# Nanobody variants against ComFB

The target was the late competence development protein ComFB from Gammaproteobacteria.

Target sequence: MSITDQIHNYYEHKVLEVLAEETADKGFSQDQLVDLACLALNNLPTRYYRHEVDIAFYMSAHEHEEINRRTRQAVKDAVSYLQSKV

Starting nanobody, numbered sequentially along the chain: QVQLVESGGGMVQPGGSLRLSCAASGFQFILFSMSWVRRAPGKGPEWVSTIYGIGGRTYYADSVKGRFTISRDNAKNTLYLQMNSLKPEDTALYYCARNKGGTHSLYDFDYWGQGTQVTVSS

Computed backbone of the complex, before any changes:
């Protein structure tokens, strides 16, 4: 098992979840969806962990809420930026 | 509407190979992790493998590591499972499943296909 299989960034899953919601039925290509993910992730901090139990034990409800809020804003900003280039 | 349609099952002798496919539609495929889950006769569901949409990171159950390879073609909205060195214990109904978004679990699914039967017998 490689090191990259044991280290996870919590924001990656959150960005993909929020992207699915914010880009539904908007006709973005797969390349554009990847670009949006990168744009959003580059405007977010990292939150690394190894095991799901570490998130359940060490991440408070407040931190969860802040991650959700920051992620949604970063995705919305990425969509606005990409749409402004047309 | 989300649809997942499995194919490629069949009968094969021990040691043989099969390649399963899952055609996905109704959602932005690349944004979702996808999984294979199997149900053997008389048993509950068993997670087999998961692949991420972006980056393509893969995970396997210990029972299939080294024998099965999960892959996806995002341009074709298709998930695959290459099964090599098949054993009678691999006999099951194989389901394509979409992982829930926002969860870190490899085992949380929100949509399932109808399944494709794999039978490994001498």
């Amino acid at each position: 098992m490689s090191i990259t299989d044991q280290i996870h960034n919590y924001y990656e899953h959150k960005v993909l979840e929020v992207l699915a919601e914010e880009t539904a039925d908007k006709g973005f290509s797969q390349d554009q969806l990847v670009d949006l993910a990168c744009l959003a992730l580059n405007n977010l901090p990292t939150r690394y962990y190894r095991h799901e139990v570490d998130i359940a034990f060490y991440m408070s409800a407040h931190e969860h809420e802040e991650i959700n809020r920051r992620t949604r804003q970063a995705v919305k900003d990425a969509v606005s930026y990409l749409q402004s280039k047309v | 509407q989300v649809q997942l349609v499995e194919s490629g099952g069949g009968m094969v002798q021990p040691g043989g190979s099969l390649r399963l496919s899952c055609a996905a539609s109704g959602f932005q495929f690349i944004l979702f992790s996808m999984s294979w889950v199997r149900r053997a006769p008389g048993k509950g569901p068993e997670w087999v493998s998961t692949i991420y949409g972006i980056g393509g990171r893969t995970y396997y159950a210990d029972s299939v590591k080294g024998r099965f390879t999960i892959s996806r073609d995002n341009a074709k909205n298709t998930l695959y499972l290459q099964m090599n060195s098949l054993k009678p214990e691999d006999t099951a109904l194989y389901y394509c499943a979409r992982n829930k978004g926002g969860t870190h679990s490899l085992y949380d699914f929100d949509y399932w296909g109808q399944g494709t039967q794999v039978t490994v017998s001498s």

All structures and binding effects described here were predicted by computation, not measured in a laboratory.

## 1. Threonine 103 to serine

Changing threonine 103 to serine in CDR3 left predicted binding essentially unchanged, and the starting design remained the baseline. Both side chains only grazed the target's His13, so the threonine methyl group appeared to contribute little.

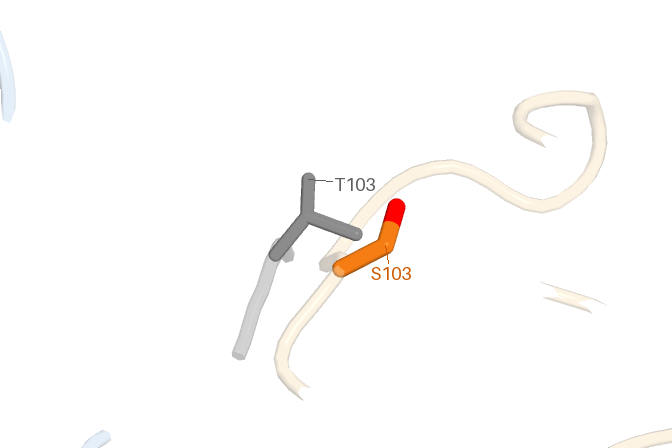
Threonine 103 (gray) to serine (orange), with no target residue (blue in other close-ups) near enough to be drawn. The close-ups each come from a single predicted structure, whose polar contacts are dashed; the text goes by what most predictions agree on, which may be fewer bonds.

## 2. Leucine 31 to tyrosine

The CDR1 edit of leucine 31 to tyrosine sharply reduced predicted binding. Leucine had nestled against Leu19, Ala20 and Leu33, a hydrophobic patch on the target's helices, whereas the variant could not be placed reliably. The larger, rigid ring may not have fitted there.

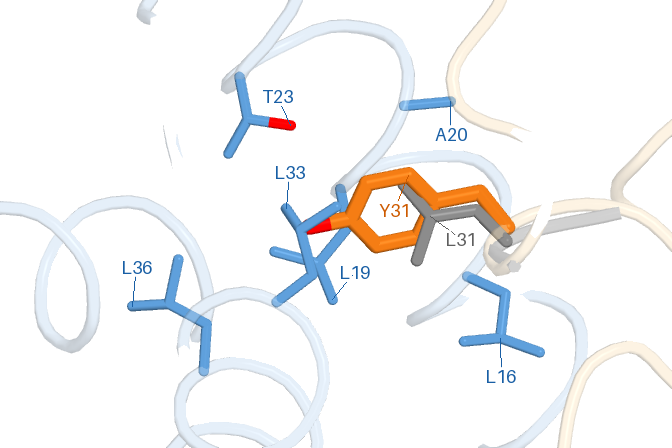
Leucine 31 to tyrosine, laid onto the baseline's pose, near target Leu19, Ala20 and Leu33.

## 3. Glutamine 28 to lysine

Changing glutamine 28 to lysine in CDR1 was strongly disfavored by the calculation. Glutamine had hydrogen-bonded to the target's Thr23 and Ala20 backbone, and with lysine no dependable binding arrangement emerged. A long, charged side chain was probably a poor substitute for the neutral amide, which can both donate and accept hydrogen bonds.

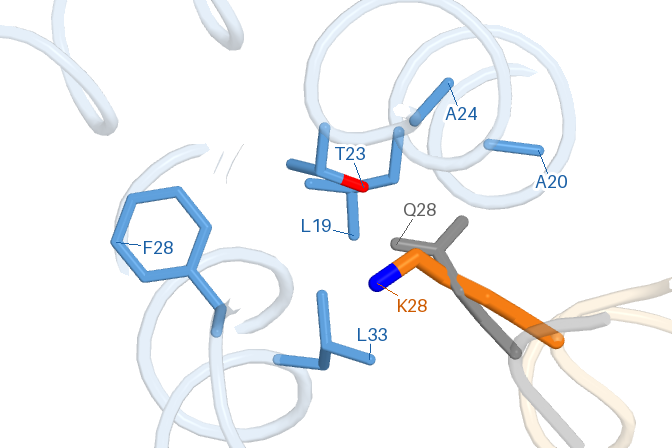
Glutamine 28 to lysine, with target residues including Ala20, Thr23 and Leu33.

## 4. Histidine 104 to proline

With the CDR3 edit of histidine 104 to proline, predicted binding improved greatly, and this variant became the baseline. Histidine had rested against the target's Tyr10, His13 and Tyr49, hydrogen-bonding to both tyrosines. Proline kept those neighbors and also met the target's Glu52, although the hydrogen bonds disappeared, as did one between the binder's Tyr52 and the target's His13.

Proline's compact ring sits well against aromatic side chains and restricts the backbone. A closer fit or a stiffer loop may therefore have outweighed the lost bonds.

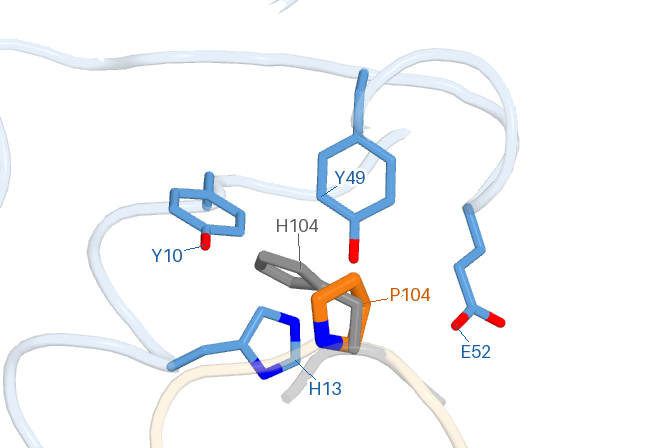
Histidine 104 to proline among target Tyr10, His13, Tyr49 and Glu52.

## 5. Arginine 57 to phenylalanine

The variant changing arginine 57 to phenylalanine in CDR2 was expected to be a much weaker binder. In the new baseline, arginine had lightly brushed the target's Thr4, Asp5 and His8, while phenylalanine left the complex uncertain. This polar, partly acidic stretch plausibly suited a flexible cation better than a hydrophobic ring.

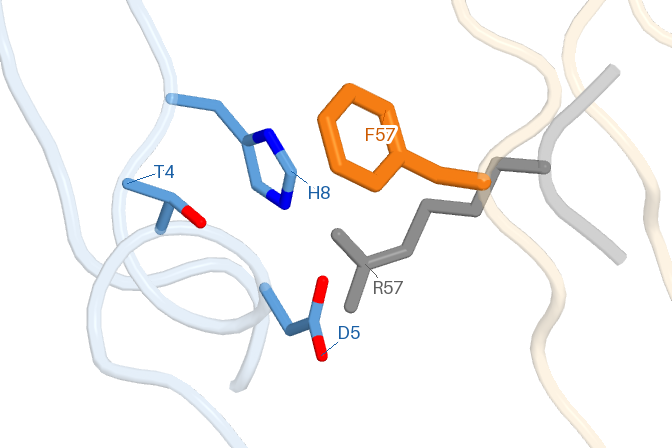
Arginine 57 to phenylalanine beside target Thr4, Asp5 and His8.

## 6. Tyrosine 52 to glutamine

Editing tyrosine 52 to glutamine in CDR2 made no clear difference to predicted binding, so the baseline stood. Tyrosine's faint contact with the target's His13 vanished, while the binder's Arg57 settled against the target's Asp5. The aromatic ring seemed dispensable in this background.

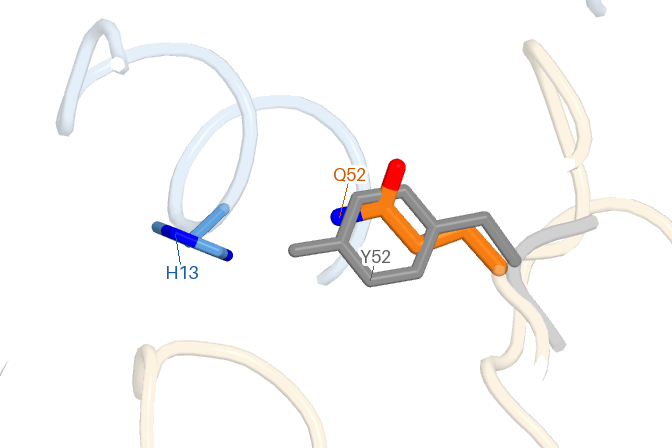
Tyrosine 52 to glutamine near target His13.

## 7. Serine 105 to glycine

The modelled interface deteriorated on changing serine 105 to glycine in CDR3. Both residues hydrogen-bonded through their backbone to the target's Glu52, so the contacts did not explain the loss. Glycine may have loosened the loop, making it costlier to order on binding.

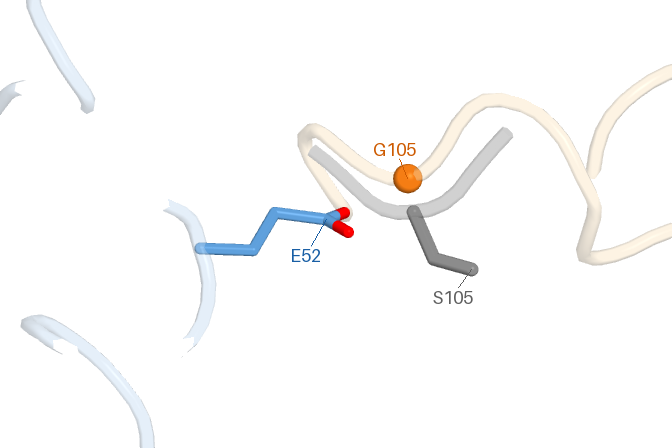
Serine 105 to glycine beside target Glu52.

## 8. Leucine 31 to arginine

Changing leucine 31 to arginine in CDR1 gave a variant that heavily underperformed in silico. Leucine's fit against the target's Leu19, Ala20 and Leu33 gave way to an uncertain placement of the nanobody. Burying a charge among nonpolar groups is costly, and together with the tyrosine result this suggested a site suited to a medium-sized aliphatic residue.

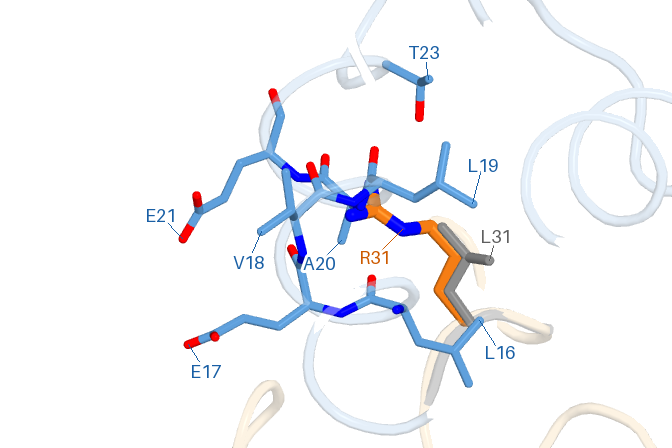
Leucine 31 to arginine, laid onto the baseline's pose, near target Leu16, Leu19 and Ala20.

## 9. Leucine 106 to lysine

Predicted binding was greatly reduced by the CDR3 edit of leucine 106 to lysine. Leucine had only skimmed the target's Glu52, and lysine formed no lasting contact despite its complementary charge. The binder's Tyr59 reached the target's His51, but its Pro104 lost contact with target Tyr10, Tyr49 and Glu52. The cost probably came from unseating that proline.

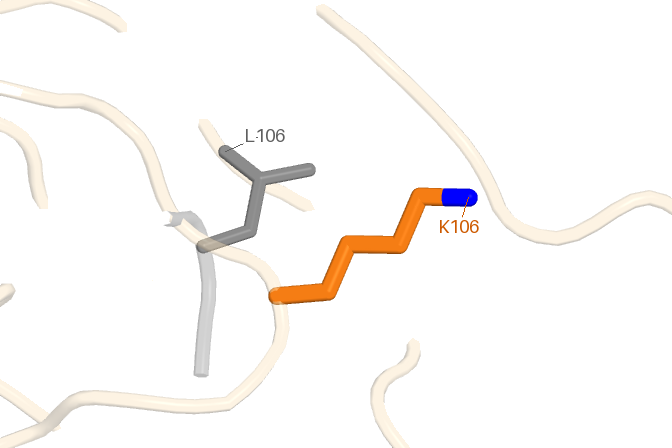
Leucine 106 to lysine, with no target residue close enough to be drawn.

## 10. Threonine 103 to asparagine

The calculation disfavored changing threonine 103 to asparagine in CDR3. Either residue made only marginal contact with the target's His13, and the binder's Arg57 gained contact with the target's Asp5, leaving no evident cause. Since serine had been tolerated, a small hydroxyl side chain may have suited the loop better than an amide.

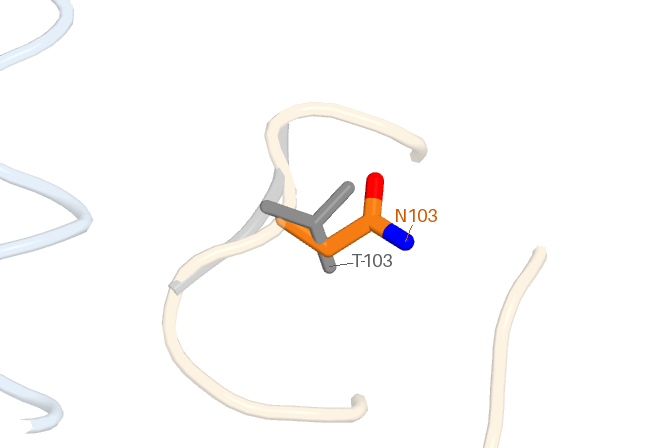
Threonine 103 to asparagine, with no target residue within drawing range.

## 11. Glutamine 28 to histidine

The CDR1 variant changing glutamine 28 to histidine underperformed in silico. In the baseline, glutamine had hydrogen-bonded to the target's Thr23 and leaned on its Leu33. Histidine lay against both, but bonded to the Thr23 backbone instead. The flexible amide perhaps offered better bonding geometry, although the ring cost less than lysine had.

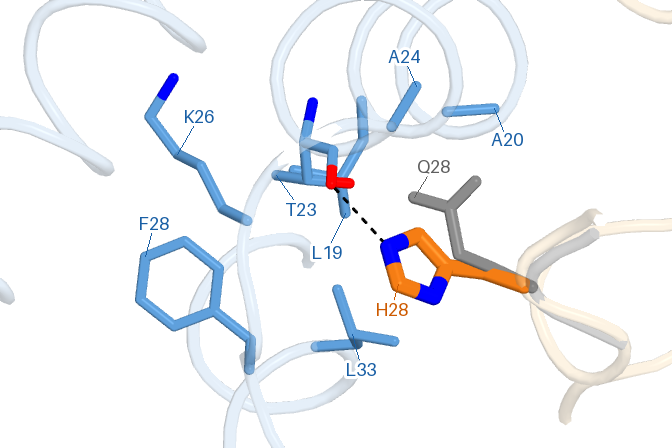
Glutamine 28 to histidine, with target residues including Thr23 and Leu33.

## 12. Leucine 106 to glutamate

On changing leucine 106 to glutamate in CDR3, the modelled interface deteriorated markedly. Like leucine, glutamate just reached the target's Glu52. Elsewhere, the binder's Arg57 gained a hydrogen bond to the target's Ile7 backbone, and binder Thr103 met target Tyr10, without offsetting the loss. Repulsion from Glu52 was possible, but because both charges had fared poorly, the loop more likely depended on leucine's hydrophobic character.

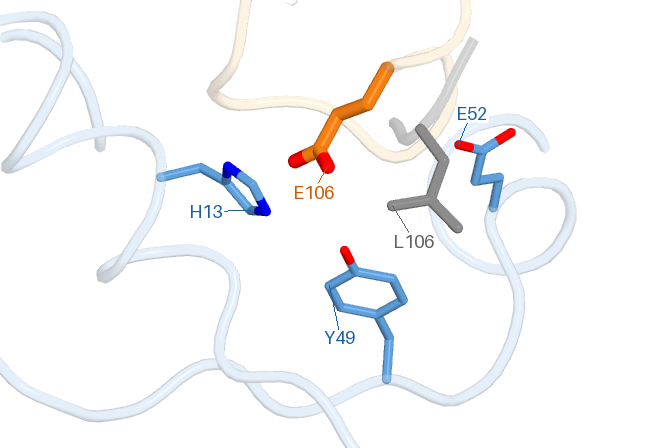
Leucine 106 to glutamate, with the old binder laid onto the new pose, near target His13, Tyr49 and Glu52.

## 13. Isoleucine 54 to valine

Shortening isoleucine 54 to valine in CDR2 reduced predicted binding. Isoleucine had pressed against the target's Val34, whereas valine merely grazed its Leu16. A new contact between binder Arg57 and target Asp5 did not compensate. The extra carbon apparently supplied the reach needed for this hydrophobic surface.

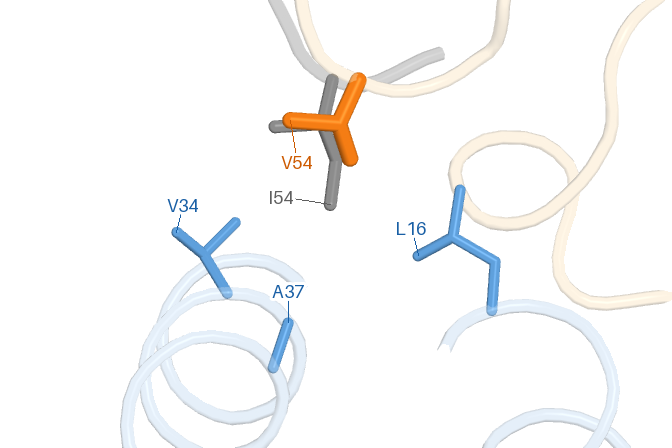
Isoleucine 54 to valine near target Leu16, Val34 and Ala37.

## 14. Tyrosine 52 to leucine

The CDR2 edit of tyrosine 52 to leucine was expected to give a weaker binder. The slight contact with the target's His13 disappeared, while the binder's Ile54 gained one with the target's Leu16. Glutamine had lost the same His13 contact without penalty, so leucine's branching or lack of a polar group was the likelier cause.

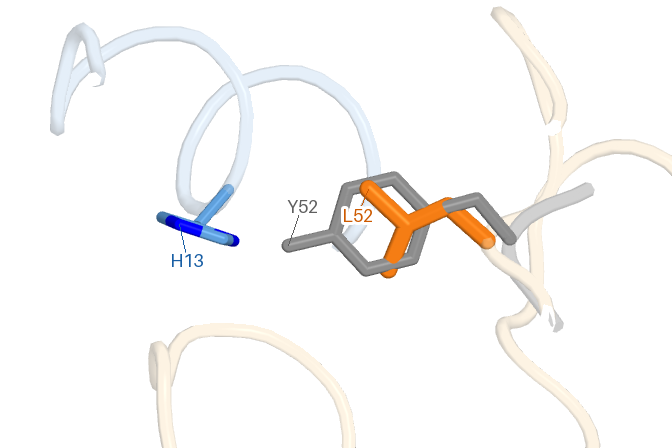
Tyrosine 52 to leucine near target His13.

## 15. Isoleucine 30 to serine

Changing isoleucine 30 to serine in CDR1 reduced predicted binding by a wide margin. Isoleucine had lain against Gln30 on a target helix, and the variant found no trustworthy binding orientation. Small, polar serine presumably lacked the nonpolar surface to sustain that contact.

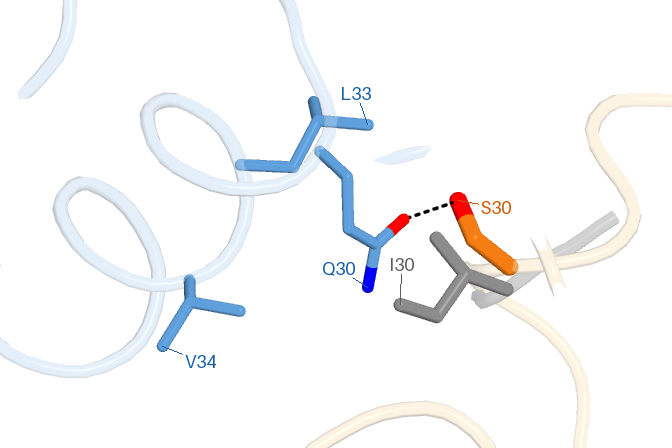
Isoleucine 30 to serine beside target Gln30, Leu33 and Val34.

## 16. Glycine 101 to proline

The CDR3 variant changing glycine 101 to proline outperformed the baseline in silico and replaced it, carrying Pro104 along. Glycine had scarcely reached the target's Glu17, whereas the proline ring rested against it. Even a charged residue offers methylene groups for packing, and this added contact, perhaps with reduced backbone freedom, could have explained the gain.

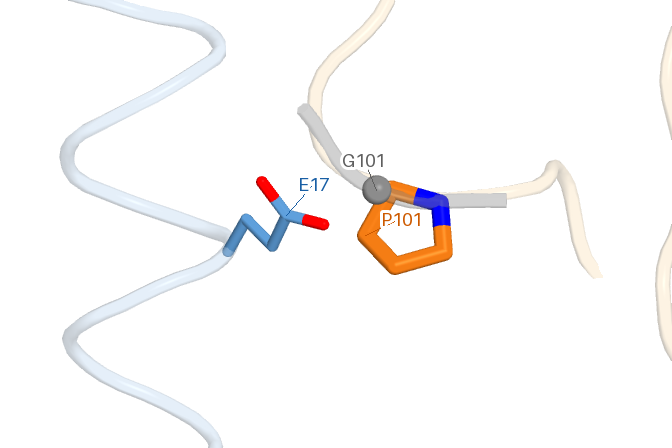
Glycine 101 to proline beside target Glu17.

## 17. Proline 101 to lysine

Editing proline 101 to lysine in CDR3 was strongly disfavored by the calculation. Lysine kept the contact with the target's Glu17, reached its Ala20 and formed a salt bridge with its Glu21. In addition, binder Tyr59 met target His8, and the binder's Leu106 backbone hydrogen-bonded to target Glu52.

These gains did not account for the outcome. One possibility was that stripping water from the charged amine cost more than the salt bridge returned.

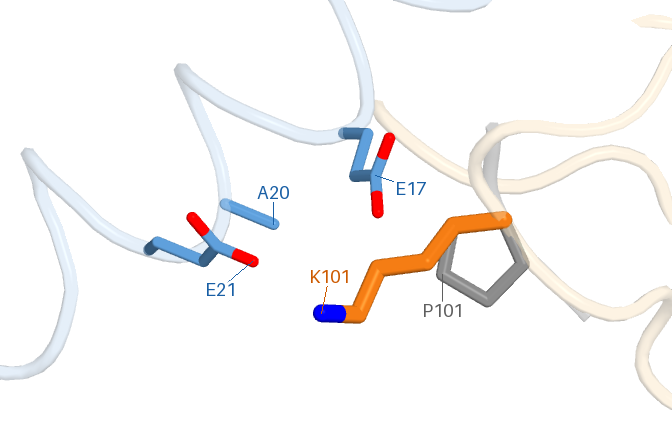
Proline 101 to lysine near target Glu17, Ala20 and Glu21.

## 18. Glycine 53 to alanine

Predicted binding was about the same after changing glycine 53 to alanine in CDR2, and the edit was not kept. Glycine had made no persistent contact, while alanine brushed the target's Leu16. The binder's neighboring Ile54 lost its hold on the target's Val34, so the effects may have cancelled.

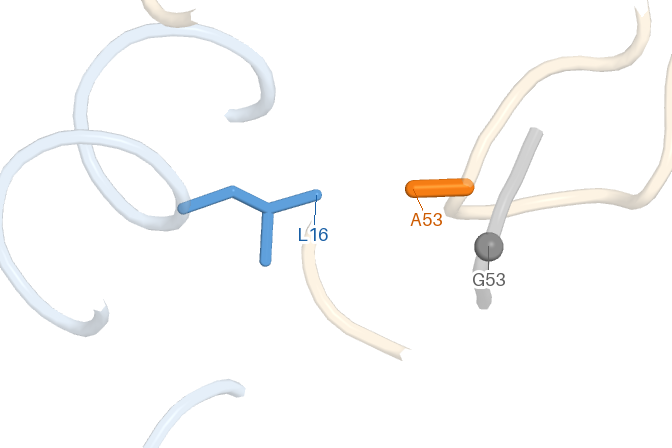
Glycine 53 to alanine near target Leu16.

## 19. Proline 101 to leucine

Changing proline 101 to leucine in CDR3 left predicted binding roughly unchanged, and proline stayed in the baseline. Leucine retained the contact with the target's Glu17 and extended to its Leu16. The backbones of binder Gly102 and target His13 formed a hydrogen bond, while binder Phe32 parted from target Ala20. Leucine's parity with proline suggested that nonpolar contact mattered more here than the ring itself.

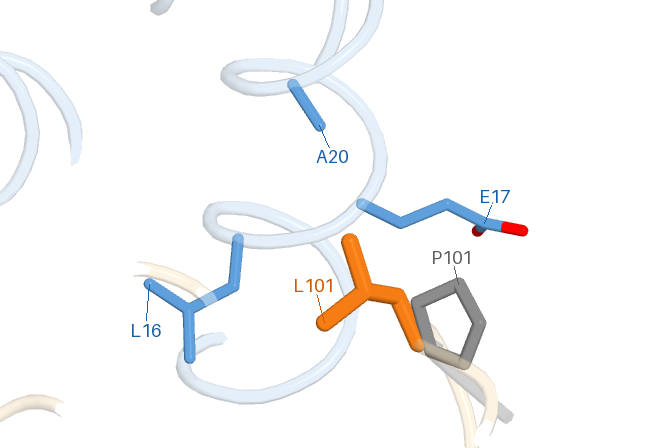
Proline 101 to leucine near target Leu16, Glu17 and Ala20.

## The best design and what the predictions favored

The best design overall was variant 16: QVQLVESGGGMVQPGGSLRLSCAASGFQFILFSMSWVRRAPGKGPEWVSTIYGIGGRTYYADSVKGRFTISRDNAKNTLYLQMNSLKPEDTALYYCARNKPGTPSLYDFDYWGQGTQVTVSS

It combined histidine 104 to proline with glycine 101 to proline and was expected to be a much stronger binder than the starting nanobody. Its interface was modelled with moderate confidence.

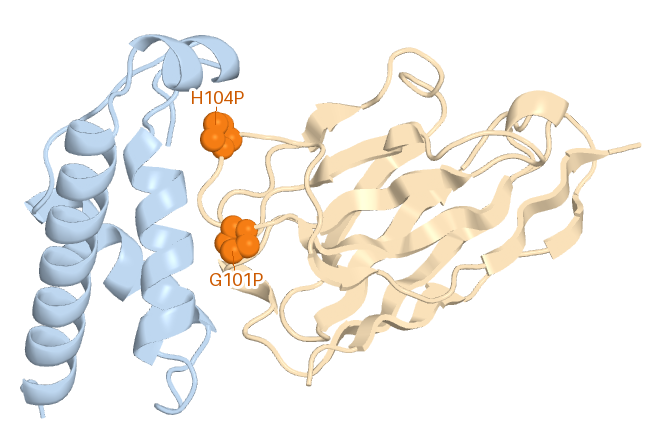
The whole final complex, with ComFB pale blue, the nanobody pale orange and the edited side chains Pro101 and Pro104 as orange spheres.

In the binder's CDR3, the predictions favored proline at 104 against the target's Tyr10, His13, Tyr49 and Glu52, and nonpolar proline or leucine at 101 against the target's Glu17. They also preferred threonine or serine at 103, serine at 105 and leucine at 106, possibly to support the loop.

In CDR1, they favored Leu31 on the target's Leu19, Ala20 and Leu33 patch, hydrophobic Ile30 against target Gln30, and the neutral amide of Gln28 bonded to target Thr23. In CDR2, they preferred Ile54, long enough to reach target Val34, and Arg57, which in the final model hydrogen-bonded to target Ser2 and His8. The binder's Phe32 and the backbone of its framework Asn74 also made contacts but were never varied.

The calculations weighed against charge at binder positions 28, 31, 101 and 106, aromatic rings at 28, 31 and 57, smaller side chains at 30, 54 and 105, leucine at 52 and asparagine at 103. Overall, they appeared to favor well-fitted nonpolar contact over additional hydrogen bonds or salt bridges.